# Fitting a minibinder to a discoidin domain protein

How can a binder cover greasy side chains and satisfy backbone hydrogen bonds when acidic groups lie right beside them? This is the problem posed by a mostly β-strand site on a discoidin domain-containing protein from a Chitinophagaceae bacterium. All structures and binding outcomes here are computed predictions, not measurements.

Target: MSKSSQFLGFSGDDLEATIDLGKILTLNNISLHVFEQTASWIYRPGFASFYTSENGKDFQLLGNVINNESGRHLLYKIEKQANTRYIKIIAKNAGTIADGNPGAGNKAWLFVDEIEVN

Starting 74-residue minibinder: MPRYVFRLGALAKLRKELKDLPDGRLFFSNLVPPKSEDEEVLLTLIRTYPDGDKEVRVRIVYRADGSFTYEILN

Co-folded model of the target and the binder:
């Protein structure tokens, strides 16, 4: 079964994305949209971490986000102001699927489709 | 600050078309604030090998209807 062209999938691996805005700007929010469909072994990330940096090398944690809402389409969003040039998003893959869940013992898929910065 | 939206489905399609393009770490740069139906994003994909990282650079143009085009940069 082919993956949806809407999503970028990571089998057992974390999402790690860095965005260079080109200059220091006032950030207001960052969001990551993910998909969960456990019957297909696609699990939400354990958490998403958002970082900022003025130089692209020394990153400061802006915040960590968990999402315990029901549903398939999940948003991991932080609303926090920072003056920054670089943004990094890390979404932590669920890893090896725990006993009692679809796909137990296998690597979870992490499906992501959209990052928004504003 | 402009609103930036990165639709990662373009990378999934690009990965399939290029067969051996790794997941790797994503790096987005050379962003253009949206002022029209199109916007342009330069993406650097880093593929880690035993002896170091390599880059695949791609110019991606997103359209308001969700479609995209791309060009591999050397």
């Amino acid at each position: 079964m082919s993956k949806s062209s809407q999503f970028l999938g990571f089998s057992g691996d974390d999402l790690e994305a860095t965005i260079d805005l080109g200059k220091i700007l006032t950030l207001n929010n960052i969001s990551l949209h993910v998909f969960e469909q456990t019957a297909s072994w696609i699990y939400r990330p354990g958490f998403a971490s958002f970082y900022t940096s003025e130089n692209g090398k020394d990153f400061q944690l802006l915040g960590n986000v968990i999402n315990n809402e029901s549903g398939r389409h999940l948003l991991y969003k932080i609303e926090k102001q920072a003056n920054t040039r670089y943004i990094k998003i890390i979404a932590k893959n669920a890893g090896t699927i725990a006993d009692g869940n679809p796909g137990a013992g296998n690597k979870a898929w992490l499906f992501v489709d959209e990052i928004e910065v504003n | 600050m402009p609103r930036y939206v990165f639709r990662l489905g373009a990378l999934a399609k690009l990965r399939k078309e290029l067969k051996d393009l790794p997941d790797g770490r994503l790096f987005f740069s050379n962003l253009v604030p949206p002022k029209s139906e199109d916007e342009e994003v330069l993406l650097t994909l880093i593929r880690t090998y035993p002896d170091g990282d390599k880059e695949v650079r791609v110019r991606i143009v997103y359209r308001a209807d969700g479609s995209f085009t791309y060009e591999i940069l050397n």

The binder meets the site with two strands and a helix. Each trial edits the current lead, initially this starting design, and is compared with it.

## Trial 1: F28N

Q: If we swap in F28N, does the binder hold the target any differently?

A: Yes, it is predicted to lose hold. Phe28, in the binder's second strand, packs on target Ile19 and makes backbone hydrogen bonds with Thr18 and Asp20. Asparagine keeps no stable contact and the binder shifts, suggesting that the hydrophobic ring steadies the strand pairing.

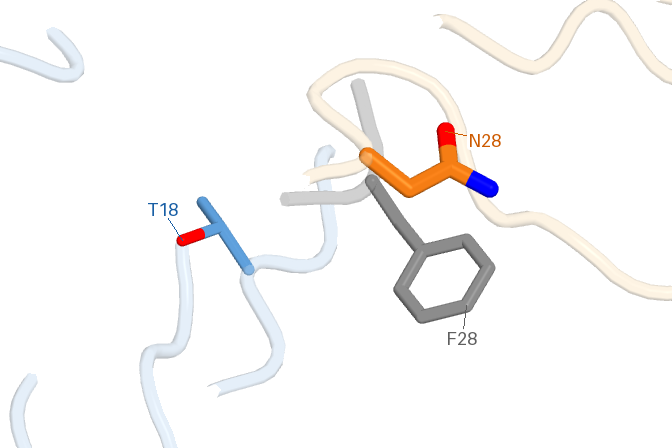
F28N near target Thr18, with the old binder overlaid on the new pose (old side chain gray, new orange, target residues blue). Each close-up shows one of several predicted models, with close polar atoms joined by dashes; a bond that most other predictions lack is treated as absent in the text.

## Trial 2: V5K and L8Y

Q: Are V5K and L8Y likely to strengthen binding?

A: No, they probably weaken it greatly. First-strand Val5 rests on target Glu114 and Glu116, while the binder's helical Leu8 nestles among target Leu8, Val112, Asp113 and Ile115. The variant has no reliable predicted pose. Tyrosine may be too bulky, but neither edit is tested alone.

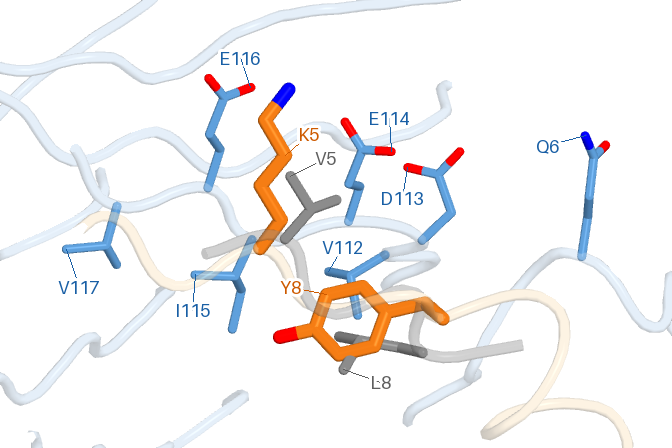
V5K and L8Y overlaid on the earlier pose, near target Gln6 and Val112 through Val117.

## Trial 3: R7H

Q: Is R7H harmful or helpful to the complex?

A: Neither; it is predicted to be roughly neutral, and the current lead stays. First-strand Arg7 forms a salt bridge with target Glu114, which histidine replaces with a hydrogen bond. A full positive charge seems dispensable here.

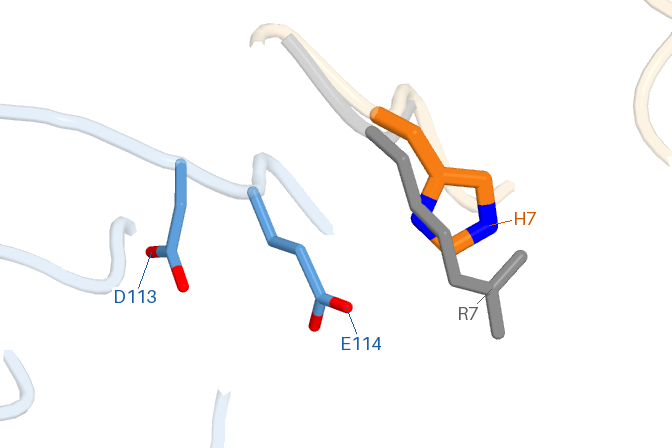
R7H beside target Asp113 and Glu114.

## Trial 4: L11V and N30L

Q: In which direction do L11V and N30L push binding?

A: Upward, in the prediction, and both enter the current lead. Helix position 11 touches target Leu8 before and after. In the second strand, Asn30 only grazes target Asp20, whereas leucine bonds to its backbone and packs on Leu21. Binder Tyr4 also gains packing on target Val117, and binder Phe27 on Tyr86. Extended strand pairing with hydrophobic cover could explain the gain, though neither edit is isolated.

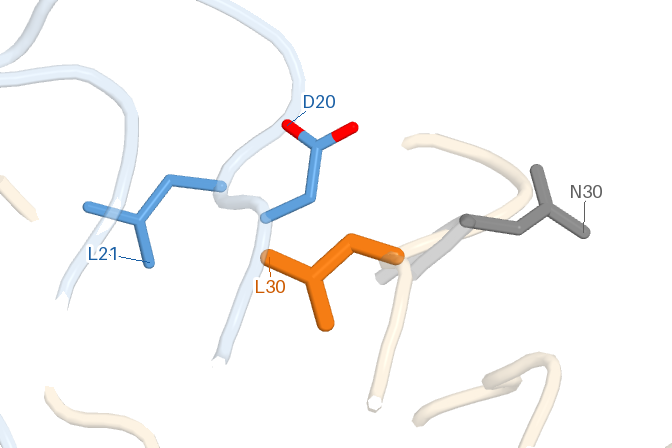
N30L beside target Asp20 and Leu21.

## Trial 5: L8V and F28L

Q: Do L8V and F28L change the binder's hold?

A: Yes, the modelled hold loosens. Valine at binder position 8 keeps target Asp113 but no longer reaches Leu8, Val112 or Ile115. Leucine at 28 loses target Ile19 and the backbone bond to Asp20. Both smaller side chains plausibly leave hydrophobic surface uncovered.

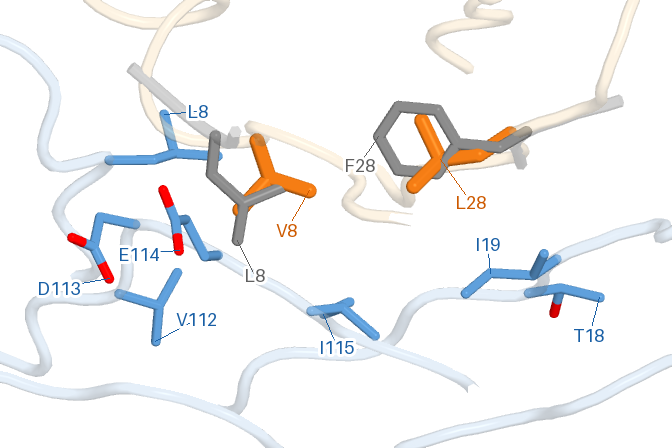
L8V and F28L among target Leu8, Thr18, Ile19 and Val112 through Ile115.

## Trial 6: L26R

Q: Is L26R likely to strengthen binding?

A: No, it probably weakens it sharply. Second-strand Leu26 packs on target Ala17 and pairs with the backbone of Glu16 and Thr18. Arginine merely brushes target Asp14 and Glu16, and the binder moves. Nearby acids apparently cannot compensate for losing leucine's fit.

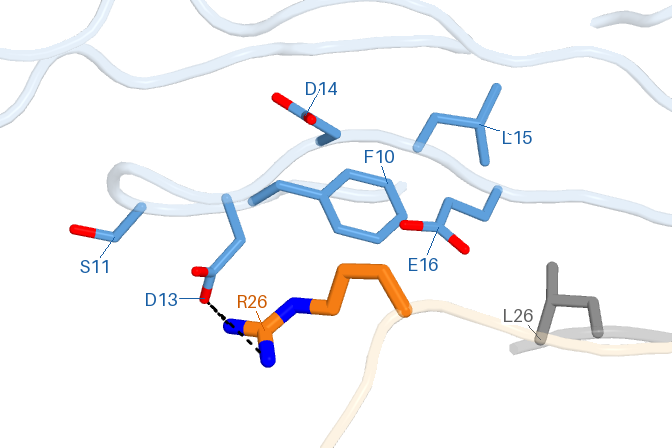
L26R near target Phe10, Asp14 and Glu16, with the old binder overlaid on the new pose.

## Trial 7: F28I and L31R

Q: Are F28I and L31R harmful or helpful?

A: Very harmful, by prediction. The second strand slips by two residues: binder Ile28 takes over Leu26's contacts with target Glu16, Ala17 and Thr18, while binder Leu30 moves onto Thr18 and Ile19. Loop position 31, previously without a stable contact, now touches target Asp20. Losing the ring may permit the slip, but arginine could contribute too.

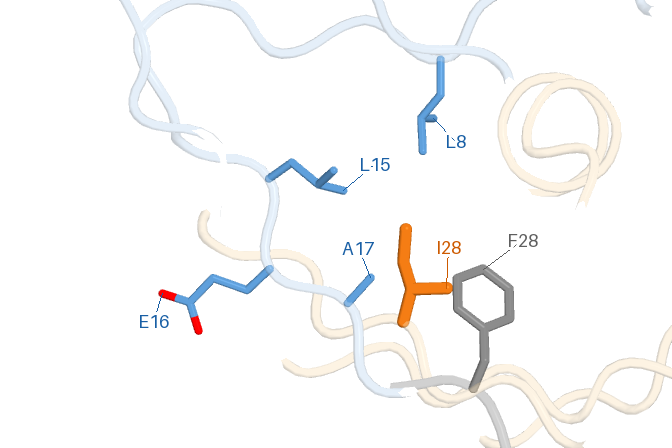
F28I near target Leu8, Leu15, Glu16 and Ala17, with the old binder overlaid on the new pose.

## Trial 8: L26Y and F27Y

Q: Which way do L26Y and F27Y push binding?

A: Downward, as modelled. Binder position 26 loses its backbone pairing and its packing on target Ala17, and position 27 leaves Thr18, Asp20 and Tyr86. Both tyrosines only skim target Glu16. The strand may tolerate larger, more polar groups poorly, though the two effects cannot be separated.

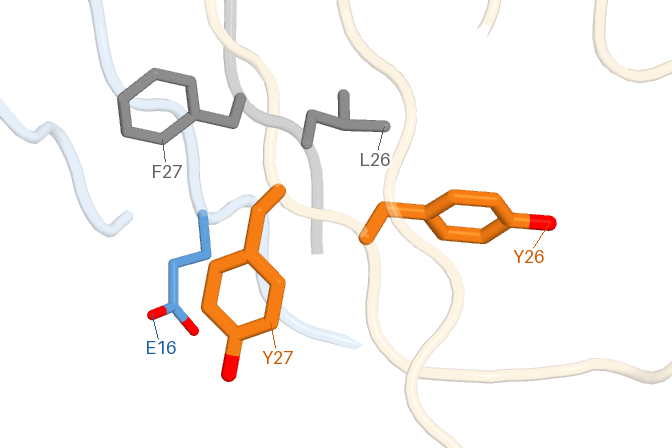
L26Y and F27Y near target Glu16, with the old binder overlaid on the new pose.

## Trial 9: F6L and F28W

Q: With F6L and F28W swapped in, is the hold any different?

A: Yes, it is predicted to be much weaker. First-strand Phe6 spans target Ile19 and Ile115, but leucine reaches only Ile115. Tryptophan at 28 keeps the old contacts and adds target Ala17. Either a gap at 6 or crowding at 28 could be responsible.

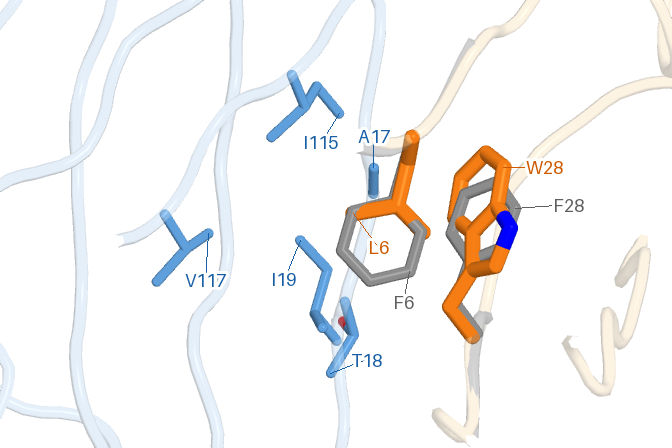
F6L and F28W among target Ala17, Thr18, Ile19, Ile115 and Val117.

## Trial 10: R15M

Q: Is R15M likely to strengthen binding?

A: No, it probably weakens it greatly. From the binder's helix, Arg15 lies against target Leu8 and hydrogen-bonds to the Gly9 backbone. Methionine cannot donate that bond and scarcely meets target Leu8, so both arginine's reach and its polar tip seem to matter.

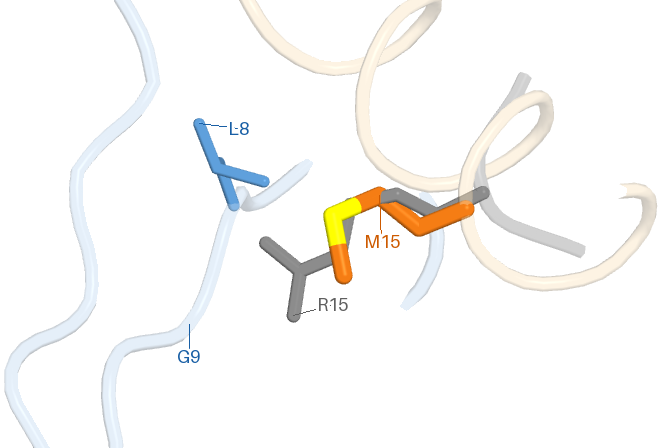
R15M beside target Leu8 and Gly9.

## Trial 11: L30Y

Q: Is L30Y harmful or helpful?

A: Harmful, in the model. Tyrosine keeps the backbone bond to target Asp20 but loses leucine's packing on Leu21, which binder Met1 also stops touching. A compact aliphatic side chain seems to suit this spot better.

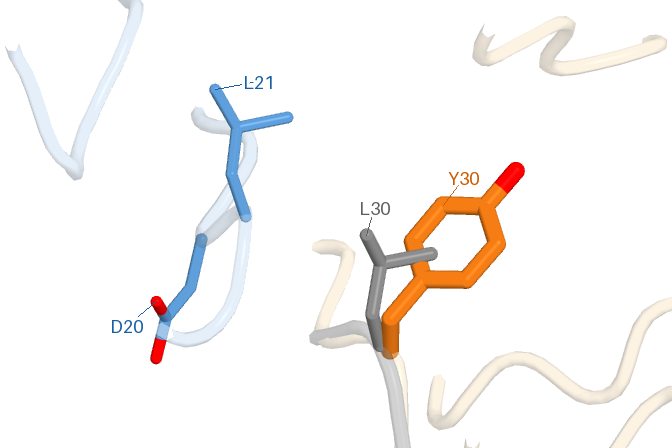
L30Y beside target Asp20 and Leu21.

## Trial 12: A12N

Q: In which direction does A12N push binding?

A: Downward, by prediction. Ala12, in the binder's helix, touches target Leu8. Asparagine keeps that contact, packs on target Phe7 and bonds to the backbone of Ser4 and Phe7. These added contacts do not explain the loss; stripping water from the amide may cost more than they return.

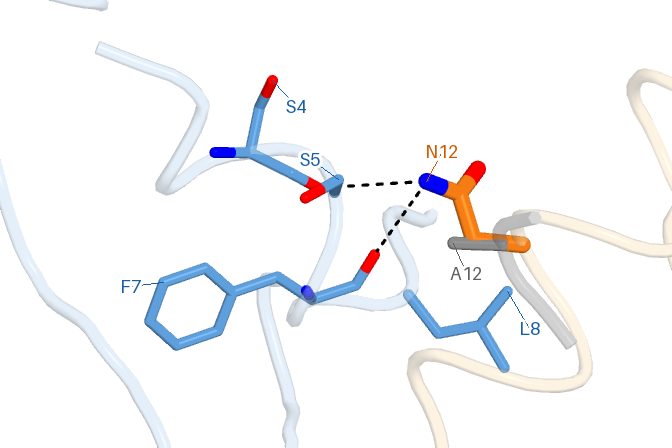
A12N near target Ser4, Ser5, Phe7 and Leu8.

## Trial 13: F6Y

Q: Does swapping in F6Y alter the hold?

A: Yes, the predicted hold falls steeply. Tyrosine retains target Ile19 and the backbone bond to Ile115, but no longer packs on Ile115. Binder Leu30 also loses its bond to target Asp20. The added hydroxyl probably fits badly in this greasy patch.

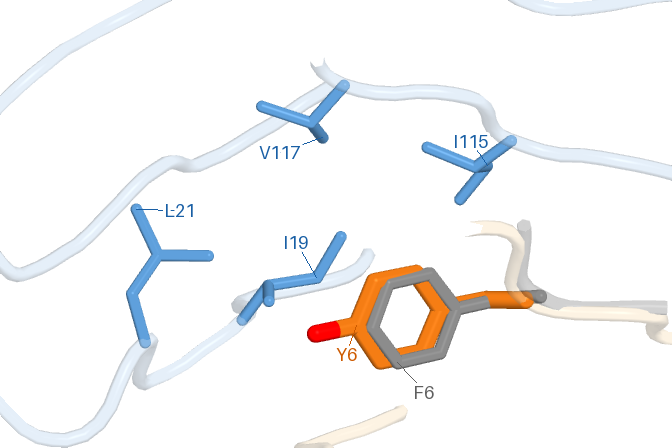
F6Y among target Ile19, Leu21, Ile115 and Val117.

## Trial 14: L8I and R15L

Q: Are L8I and R15L likely to strengthen binding?

A: No, they probably weaken it severely. Isoleucine at binder position 8 keeps target Val112, Asp113 and Ile115 but loses target Leu8. Leucine at 15 hardly touches that same residue and cannot bond to target Gly9, echoing methionine.

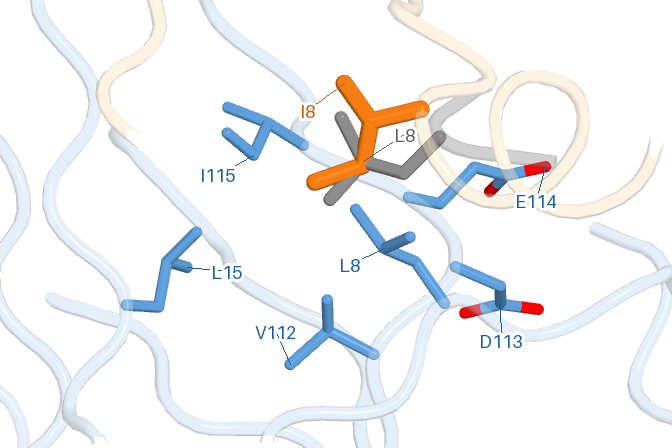
L8I among target Leu8, Leu15 and Val112 through Ile115.

## Trial 15: L8I

Q: Is L8I alone harmful or helpful?

A: It is predicted to be harmful, though less so than with R15L. Isoleucine trades target Leu8 for Leu15, and binder Arg15 loses its bond to target Gly9. Branching next to the backbone, which valine shares, may seat the helix differently.

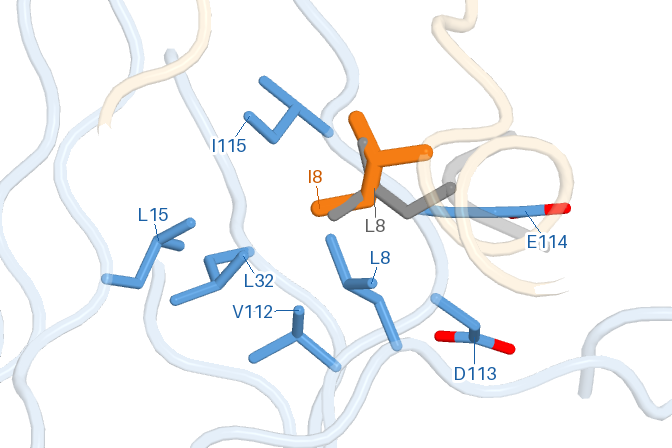
L8I near target Leu8, Leu15, Leu32 and Val112 through Ile115.

## Trial 16: F27A and S29G

Q: Where do F27A and S29G push binding?

A: Downward, as computed. Binder Phe27 covers target Thr18, Asp20 and Tyr86, whereas alanine only brushes Thr18. Position 29 grazes target Asp20 before and after. Lost ring packing is a plausible cause, though glycine may also loosen the strand.

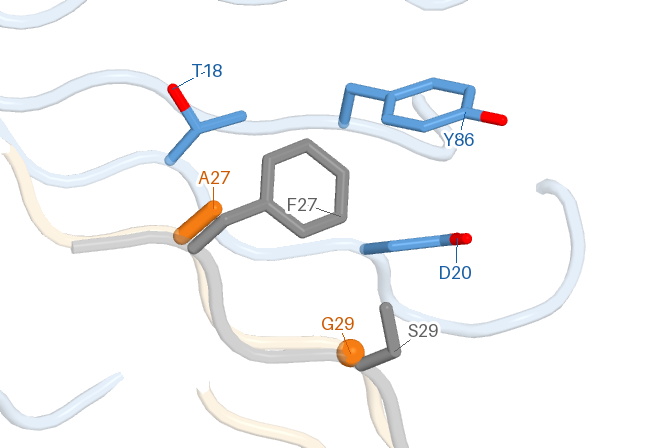
F27A and S29G near target Thr18, Asp20 and Tyr86.

## Trial 17: S29R

Q: If we swap in S29R, does the hold change?

A: Yes, the binder is predicted to hold on better, and this becomes the current lead. Second-strand Ser29 hardly reaches target Asp20, but arginine packs against it and forms a salt bridge. That apparently outweighs any repulsion from nearby target Arg85.

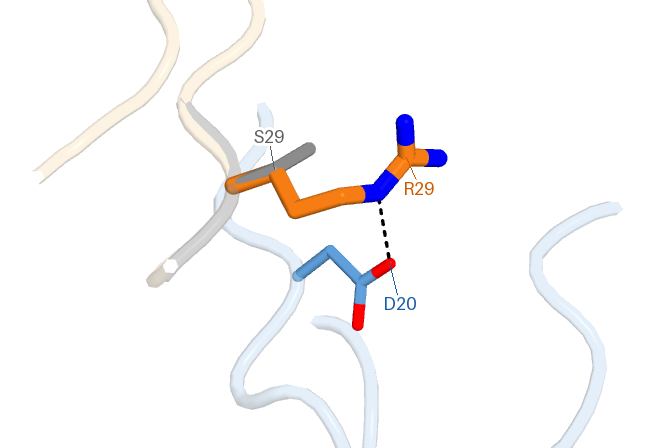
S29R beside target Asp20.

## What this target wants

The best design carries L11V, S29R and N30L. It has a confidently modelled interface and is predicted to bind far better than the start.

Final sequence: MPRYVFRLGAVAKLRKELKDLPDGRLFFRLLVPPKSEDEEVLLTLIRTYPDGDKEVRVRIVYRADGSFTYEILN

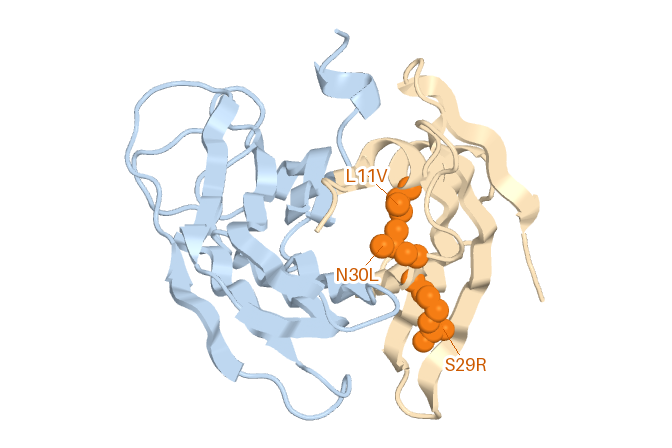
The final complex, with the target pale blue, the binder pale orange and side chains changed from the start as orange spheres.

The predictions favor backbone pairing along two target stretches, Glu16 to Asp20 and Asp113 to Val117, supported by closely fitted hydrophobic side chains. On the binder, that means phenylalanine at 6 and 28 against target Ile19, and probably at 27 against Thr18 and Tyr86. Leucine suits binder positions 8, 26 and 30, facing target Ile115, Ala17 and Leu21 respectively, and small alanine suits 12.

Arginine is favored at binder position 15, reaching the target's Gly9 backbone, and at 29, pairing with Asp20, while position 7 accepts histidine. The predictions argue against polar or charged replacements at the hydrophobic anchors, tyrosine at 6 or 30, β-branching at 8 and purely hydrophobic side chains at 15.